Designing a nanobody against a RelE/ParE family toxin

A glutamate stands out among the alanines, leucines and threonines of a helical site on the target, a type II toxin-antitoxin system RelE/ParE family toxin from Longimicrobium sp.

Target sequence: MAHRLIWSTRATADLQRIAQYIKRDSAATAEIVLTKVTGLVRRLQRFPLSGRIVPEWEQVAYREIIVYDYRIIYKVGLDTASIITIMHARRRFPKRPPRVRFPS

Starting nanobody: QVQLQESGGGLVQAGGSLRLSCVASGRSLSGDSSVWFRQAPGKERKFVAAIVLEVILYAESVKGRFTISRDNAKNTVHLQMNSLKPEDTAVYYCHSRDFSTGDPYWGKGTQVTVSS

The two are predicted to dock like this:
Amino acid sequence: MAHRLIWSTRATADLQRIAQYIKRDSAATAEIVLTKVTGLVRRLQRFPLSGRIVPEWEQVAYREIIVYDYRIIYKVGLDTASIITIMHARRRFPKRPPRVRFPS
Amino acid sequence: QVQLQESGGGLVQAGGSLRLSCVASGRSLSGDSSVWFRQAPGKERKFVAAIVLEVILYAESVKGRFTISRDNAKNTVHLQMNSLKPEDTAVYYCHSRDFSTGDPYWGKGTQVTVSS
């Protein structure tokens, strides 16, 4: 049974911003990073609980996977895995889950 | 089994245009990465252009001249190559990666030759 993968508009924008930043040095490297990130995210369809629980927040539905220097924050629903945001691992962790929008 | 087949290569005068196509069979390209690489004789394979999710990327040497696109209904990725230069001469390879397994798939390549 596979969960439905949903990207928030914020997470999509974060990925685009990361790609734009990396491609200033190398577009080939940006492609490798994007491919790895999206590939790992797609695995959440079959393995939605594979990321660790975000310990800073009360809601146990929020989980993360780490790839390179980025944290990919997602929320596990009944039949969905929703990608909330992608942030640099060295960035100060927010005290509350960010509110995000999803395209229909 | 997954197969990628490139077409549209050939001989063209500098300043001319070619449109490459990569047709996939055995799997849908929807949701996968779709990448063009090229390899000149005696050189390493180099990145040209990619679509990953909705992000489009171009190598600096082709930016503004080449356009990558994907037609999901036909399971095809295109590379429109304009203002061609002799430096663009290479075998062009289509590449896709299975999002579930991470397995890469490569086409056999199509030759592009740009004469001055």

All structures and binding outcomes here are computed, and none has been measured. Residues are numbered sequentially along each chain, not by an antibody scheme.

That glutamate, target Glu31, initially touches binder Val35 in CDR1, Phe47 in the framework and Leu57 in CDR2. CDR2 also covers target Leu34, while CDR1 and CDR3 both reach target Arg42. Each step mutates the working design, the best sequence so far.

1. What do G31D in CDR1, V55I in CDR2 and G102Q in CDR3 do together? Prediction: They are expected to strengthen binding, and all three enter the working design. Binder Asp31 forms a salt bridge with target Arg42, replacing glycine's backbone hydrogen bond. Ile55 keeps valine's contacts with target Gln16 and Leu34 and adds Leu15 and Ala19, while binder Gln102 finds no lasting partner. Charge pairing and fuller hydrophobic packing may both help, but their effects cannot be separated.

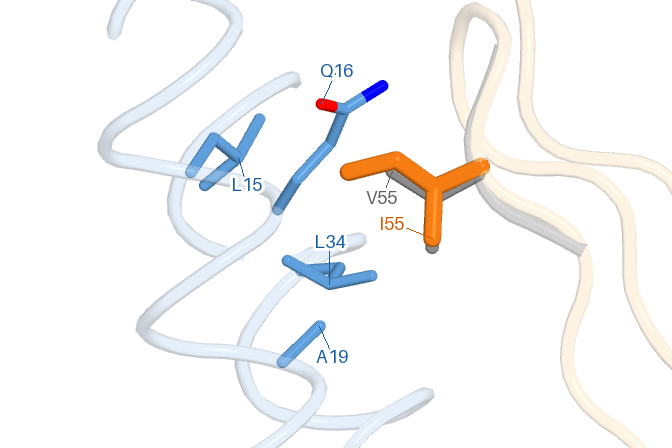
V55I beside target Leu15, Gln16, Ala19 and Leu34, with the old side chain gray, the new one orange and target residues blue. Throughout, dashed lines are the polar contacts of just the one model drawn; some don't hold up in repeat predictions, and the text doesn't count them.

2. How does CDR2 respond to V52S and L53N? Prediction: Computed binding weakens, and the pair is dropped. Binder Ser52 keeps valine's contact with target Leu34 and hydrogen-bonds to Thr38, but Asn53 only grazes target Trp7 and Thr38, which leucine rests against. The nanobody also shifts. The new hydrogen bond may not repay the lost nonpolar packing.

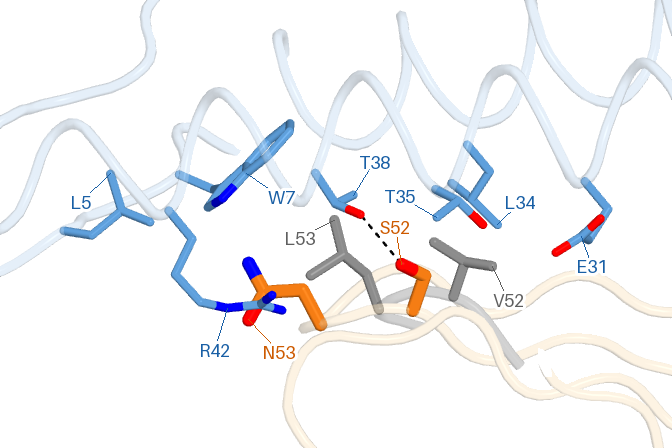
V52S and L53N with target residues including Trp7, Leu34 and Thr38.

3. What follows from V35H in CDR1 with I55W in CDR2? Prediction: This pair is predicted to weaken binding greatly and is discarded. Binder Val35 ordinarily meets target Glu31, and Ile55 the patch around target Leu15 and Leu34. The variant cannot be placed reliably, so crowding by the larger rings is only a guess.

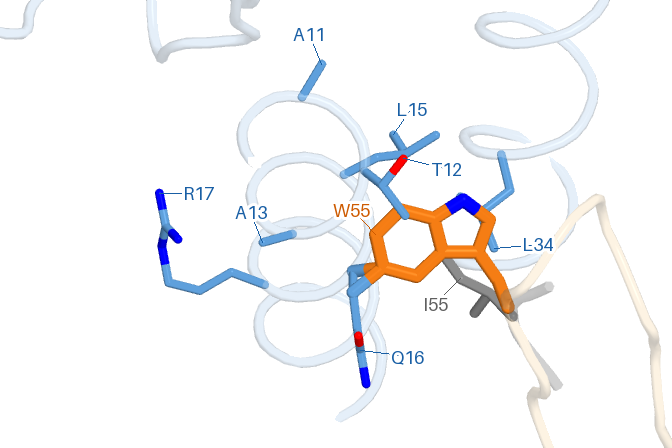
I55W near target residues including Thr12, Leu15, Gln16 and Leu34.

4. What about I55G with F99I in CDR3? Prediction: Much weaker binding is expected, so the working design stands. Glycine removes the side chain covering target Leu15 and Leu34, and isoleucine replaces the ring lying against target Arg42. Either loss could matter, but no dependable complex emerges to show how.

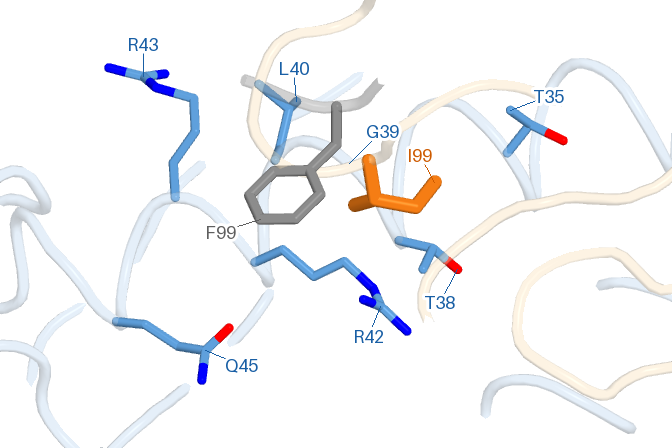
F99I laid onto the earlier design's pose, near target Thr35, Thr38 and Arg42.

5. How do V52I, I55Y and F99S fare? Prediction: Modelled binding weakens sharply, and none is kept. The binder's side chains against target Leu34 grow, while its ring against target Arg42 gives way to a small polar group. With the variant's placement uncertain, no single mutation can be blamed.

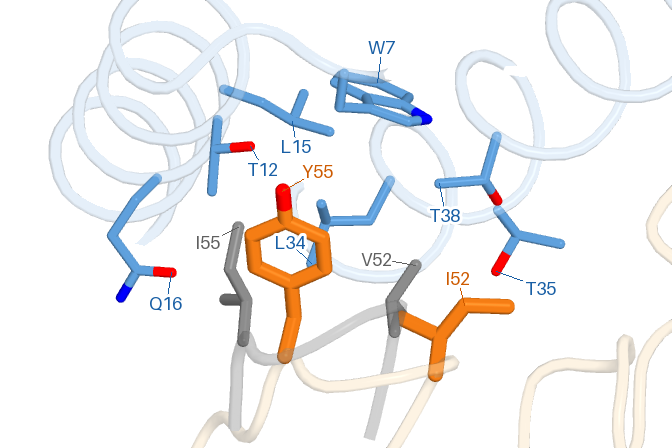
I55Y and V52I with target residues including Leu15, Gln16, Leu34 and Thr38.

6. What does I55D do alone? Prediction: It is predicted to weaken binding severely, so binder Ile55 stays. There is no trustworthy arrangement from which to read new contacts. Isoleucine's partners include target Leu15, Ala19 and Leu34, and a carboxylate there would probably shed water without finding an opposite charge.

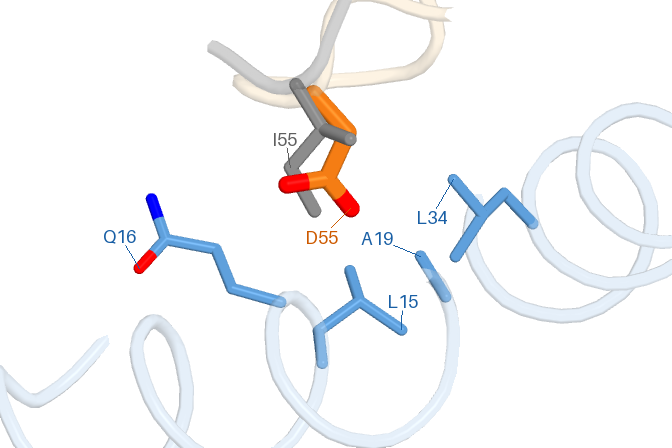
I55D laid onto the earlier design's pose, beside target Leu15, Gln16, Ala19 and Leu34.

7. What happens when V35H accompanies V52F? Prediction: Binding is computed to weaken greatly, and both are set aside. Binder His35 hydrogen-bonds to target Glu31, where valine simply packs, and Phe52 reaches that glutamate as well as target Leu34. However, the nanobody moves, losing its salt bridge to target Arg42 and the packing of its Ala50 and Leu53. The added bulk may push it out of register.

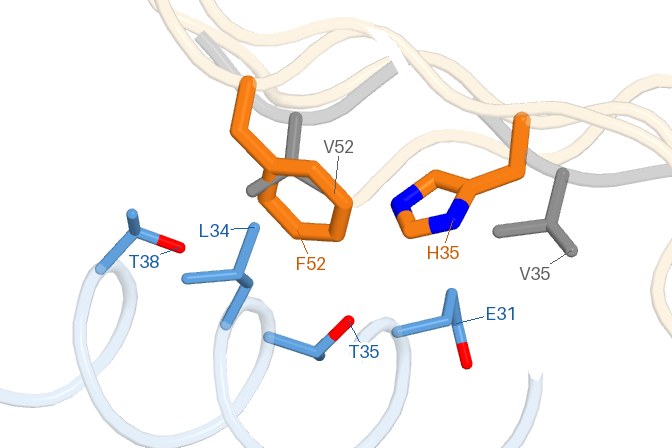
V52F and V35H with target Glu31, Leu34, Thr35 and Thr38.

8. What is the effect of D32M in CDR1? Prediction: It is predicted to strengthen binding greatly and joins the working design. Neither aspartate nor methionine touches the target consistently, so the effect appears indirect. Target Lys23 gains a backbone hydrogen bond with binder Tyr58 and a salt bridge with binder Glu60, and binder Gln102 hydrogen-bonds to the backbone of target Thr35. Binder Leu57 leaves target Glu31. Exchanging a charge for a nonpolar side chain may settle the loop differently.

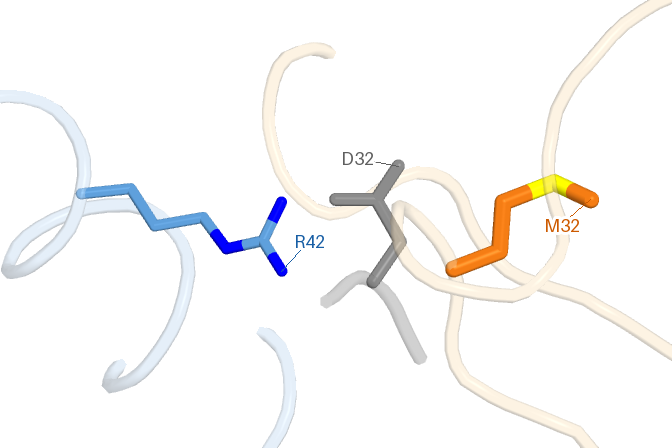
D32M shown with target Arg42.

9. How does Q102L in CDR3 compare? Prediction: Weaker binding is expected, and glutamine remains. Leucine still lies against target Thr35 and Lys36, but it has no amide to hydrogen-bond with the threonine's backbone. That bond seems worth more than the contact binder Leu57 gains with target Ala19.

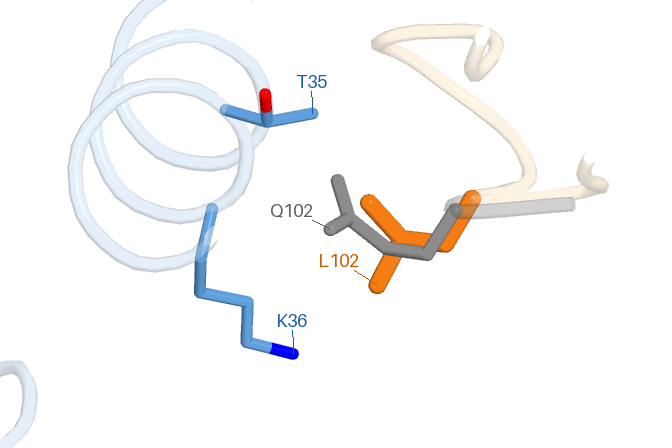
Q102L beside target Thr35 and Lys36.

10. What comes of S33E, I55V and S100G, one in each CDR? Prediction: They weaken modelled binding markedly and are not carried forward. No reliable complex results. In the working design, binder Ser33 hydrogen-bonds to target Glu31 and Thr35, so a glutamate there might crowd the site and repel Glu31. Valine also shortens the side chain facing target Leu15, while binder Ser100 has no regular contact to lose. The cause remains unresolved.

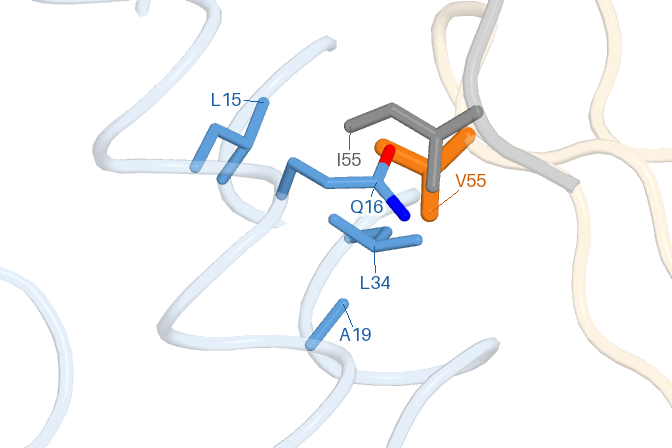
I55V laid onto the earlier design's pose, with target Leu15, Gln16, Ala19 and Leu34.

11. What do L29V and V35T do in CDR1? Prediction: Computed binding strengthens, and the working design takes both. Binder position 29 has no persistent target contact before or after. Binder Thr35 touches target Glu31 more lightly than valine does, and binder Arg97 now forms a salt bridge with that glutamate. A small polar neighbor may favor this pairing, though L29V could also contribute.

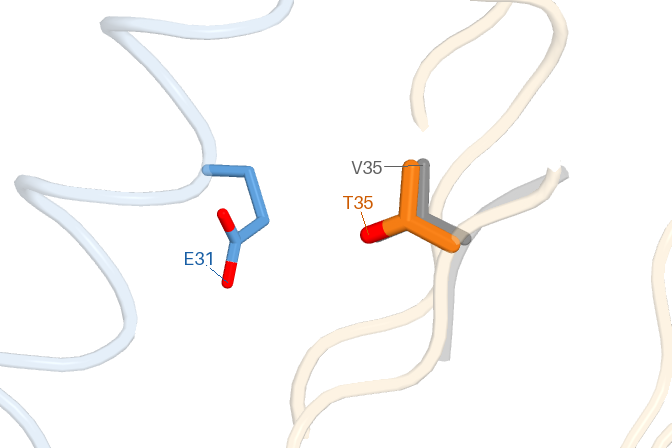
V35T next to target Glu31.

12. Where do D31Q and Q102D lead? Prediction: Binding is predicted to weaken greatly, so neither is adopted. Binder Gln31 offers target Arg42 a hydrogen bond in place of a salt bridge. The shorter binder Asp102 only brushes target Thr35, giving up the backbone hydrogen bond and the contact with Lys36. Both losses plausibly count.

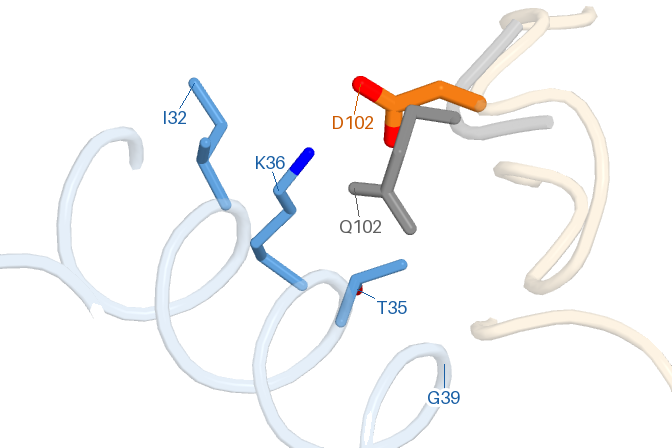
Q102D with target Ile32, Thr35, Lys36 and Gly39.

13. What changes with F99W in CDR3? Prediction: Expected binding is far weaker, and phenylalanine stays. Tryptophan keeps the contacts with target Thr38 and Arg42 but loses target Thr35, as does binder Gln102, hydrogen bond included. The larger ring seems to disturb how CDR3 sits along the helix.

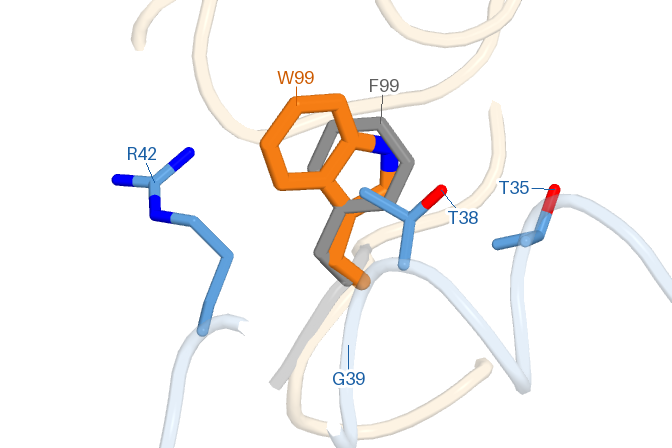
F99W beside target Thr35, Thr38, Gly39 and Arg42.

14. And R97L, in the same loop? Prediction: This mutation is predicted to weaken binding substantially and is dropped. Leucine packs against target Glu31, Ile32 and Thr35 but cannot reproduce arginine's salt bridge to Glu31. Binder Thr35 and Ile56 gain hydrogen bonds, while binder Ser33 and Phe47 lose some packing. The new neutral contacts apparently do not compensate for the charge pair.

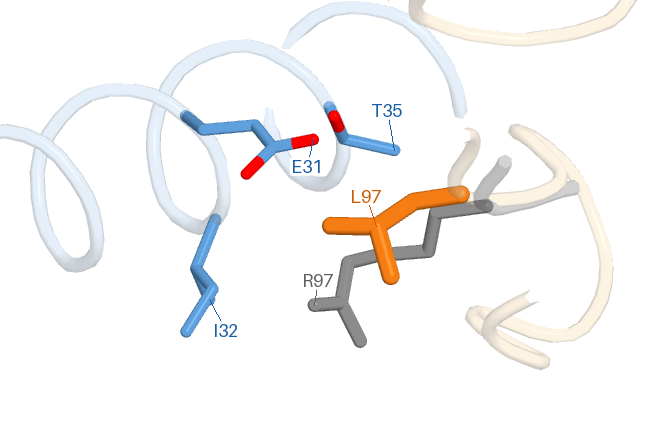
R97L with target Glu31, Ile32 and Thr35.

15. How does S30D in CDR1 combine with I55G? Prediction: The pair weakens computed binding, leaving the working design unchanged. Binder Asp30 makes a backbone hydrogen bond to target Arg42, which serine scarcely reaches, but Gly55 gives up target Leu15, Gln16 and Leu34. That lost packing is the likely cost. The penalty is milder than in step 4, where both the accompanying mutation and the parent design differ.

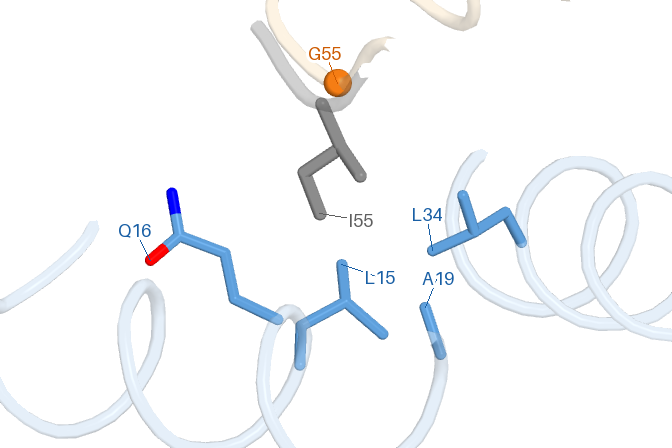
I55G near target Leu15, Gln16, Ala19 and Leu34.

16. What results from S30A with Y58R in CDR2? Prediction: Modelled binding is about the same, and the working design is retained. Binder Ala30 turns a glancing contact with target Arg42 into a backbone hydrogen bond, without evident benefit. Binder Arg58 keeps tyrosine's backbone hydrogen bond to target Lys23. Main-chain bonds need no particular side chain, which may explain the tolerance.

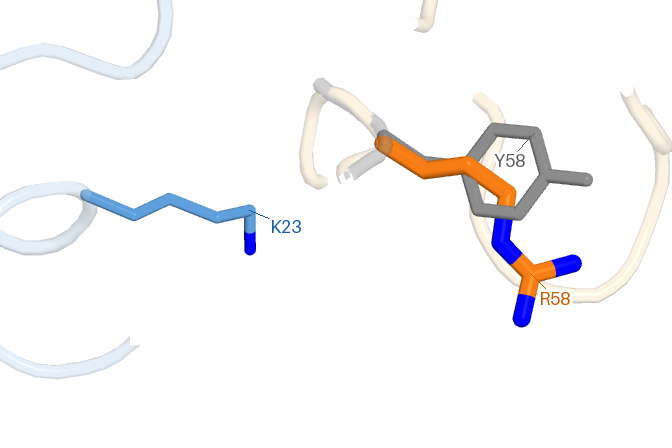
Y58R beside target Lys23.

17. What is the joint effect of T35N and R97F? Prediction: They are expected to weaken binding sharply, and neither is kept. The variant has no convincing placement. Binder Thr35 and Arg97 both face target Glu31, and phenylalanine cannot supply the salt bridge. This fits step 14, although asparagine may share responsibility.

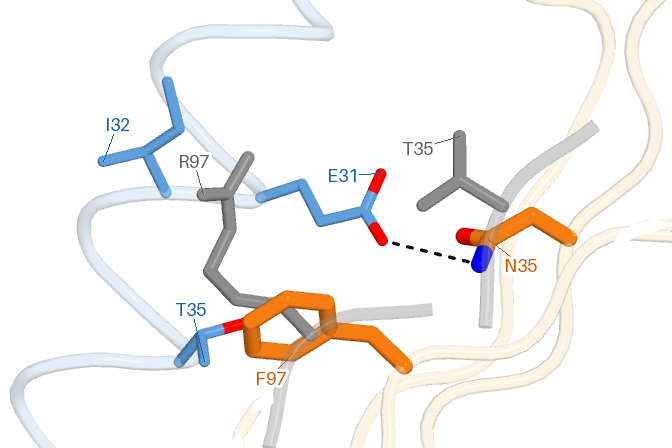
R97F and T35N with target Glu31, Ile32 and Thr35.

18. What does T35N do by itself? Prediction: It is predicted to weaken binding, so threonine stays. Asparagine rests more fully against target Glu31, yet binder Phe47, Ala50 and Leu57 lose target Ala28, Glu31 and Ala30, respectively. Although Leu57 picks up target Ala19, the longer side chain at binder position 35 may unsettle neighboring packing.

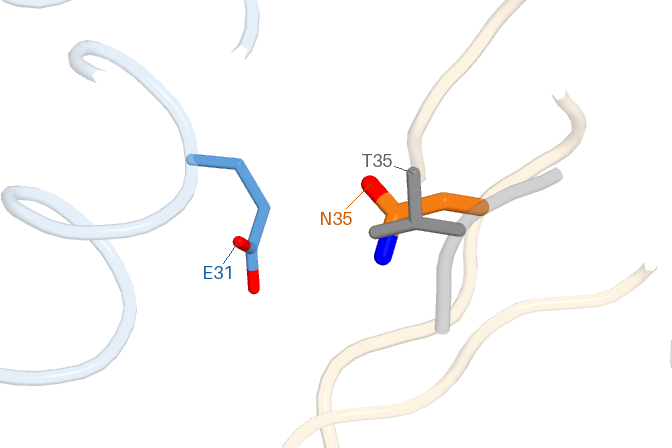
T35N next to target Glu31.

The best design overall comes from step 11 and carries L29V, G31D, D32M, V35T, V55I and G102Q. It is predicted to bind far more strongly than the starting nanobody, with a confidently modelled interface.

Final sequence: QVQLQESGGGLVQAGGSLRLSCVASGRSVSDMSSTWFRQAPGKERKFVAAIVLEIILYAESVKGRFTISRDNAKNTVHLQMNSLKPEDTAVYYCHSRDFSTQDPYWGKGTQVTVSS

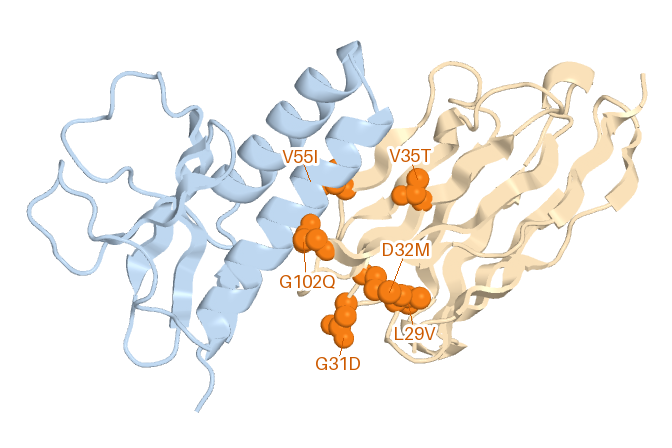
The final complex, with the target pale blue, the binder pale orange and side chains that differ from the start as orange spheres.

The predictions favor a binder that pairs with this site's charges: its Asp31 with target Arg42, its Arg97 with target Glu31, and its Glu60 with target Lys23. Around target Glu31, they favor small polar side chains, serine at binder position 33 and threonine at 35. Methionine is preferred to aspartate at binder position 32, apparently for indirect reasons.

Elsewhere, they favor medium-sized aliphatic side chains at binder positions 52, 53 and 55, covering target Leu34, Thr38 and Leu15. In CDR3, Phe99 spans target Thr35, Thr38 and Arg42, and the amide of Gln102 reaches the target's backbone. Single mutations argue against aspartate at binder position 55, leucine at 97 or 102, tryptophan at 99 and asparagine at 35. Combined mutations suggest, less certainly, avoiding rings at 35, 52 and 55, polar replacements at 52 and 53, glycine at 55, and acidic side chains at 33 and 102.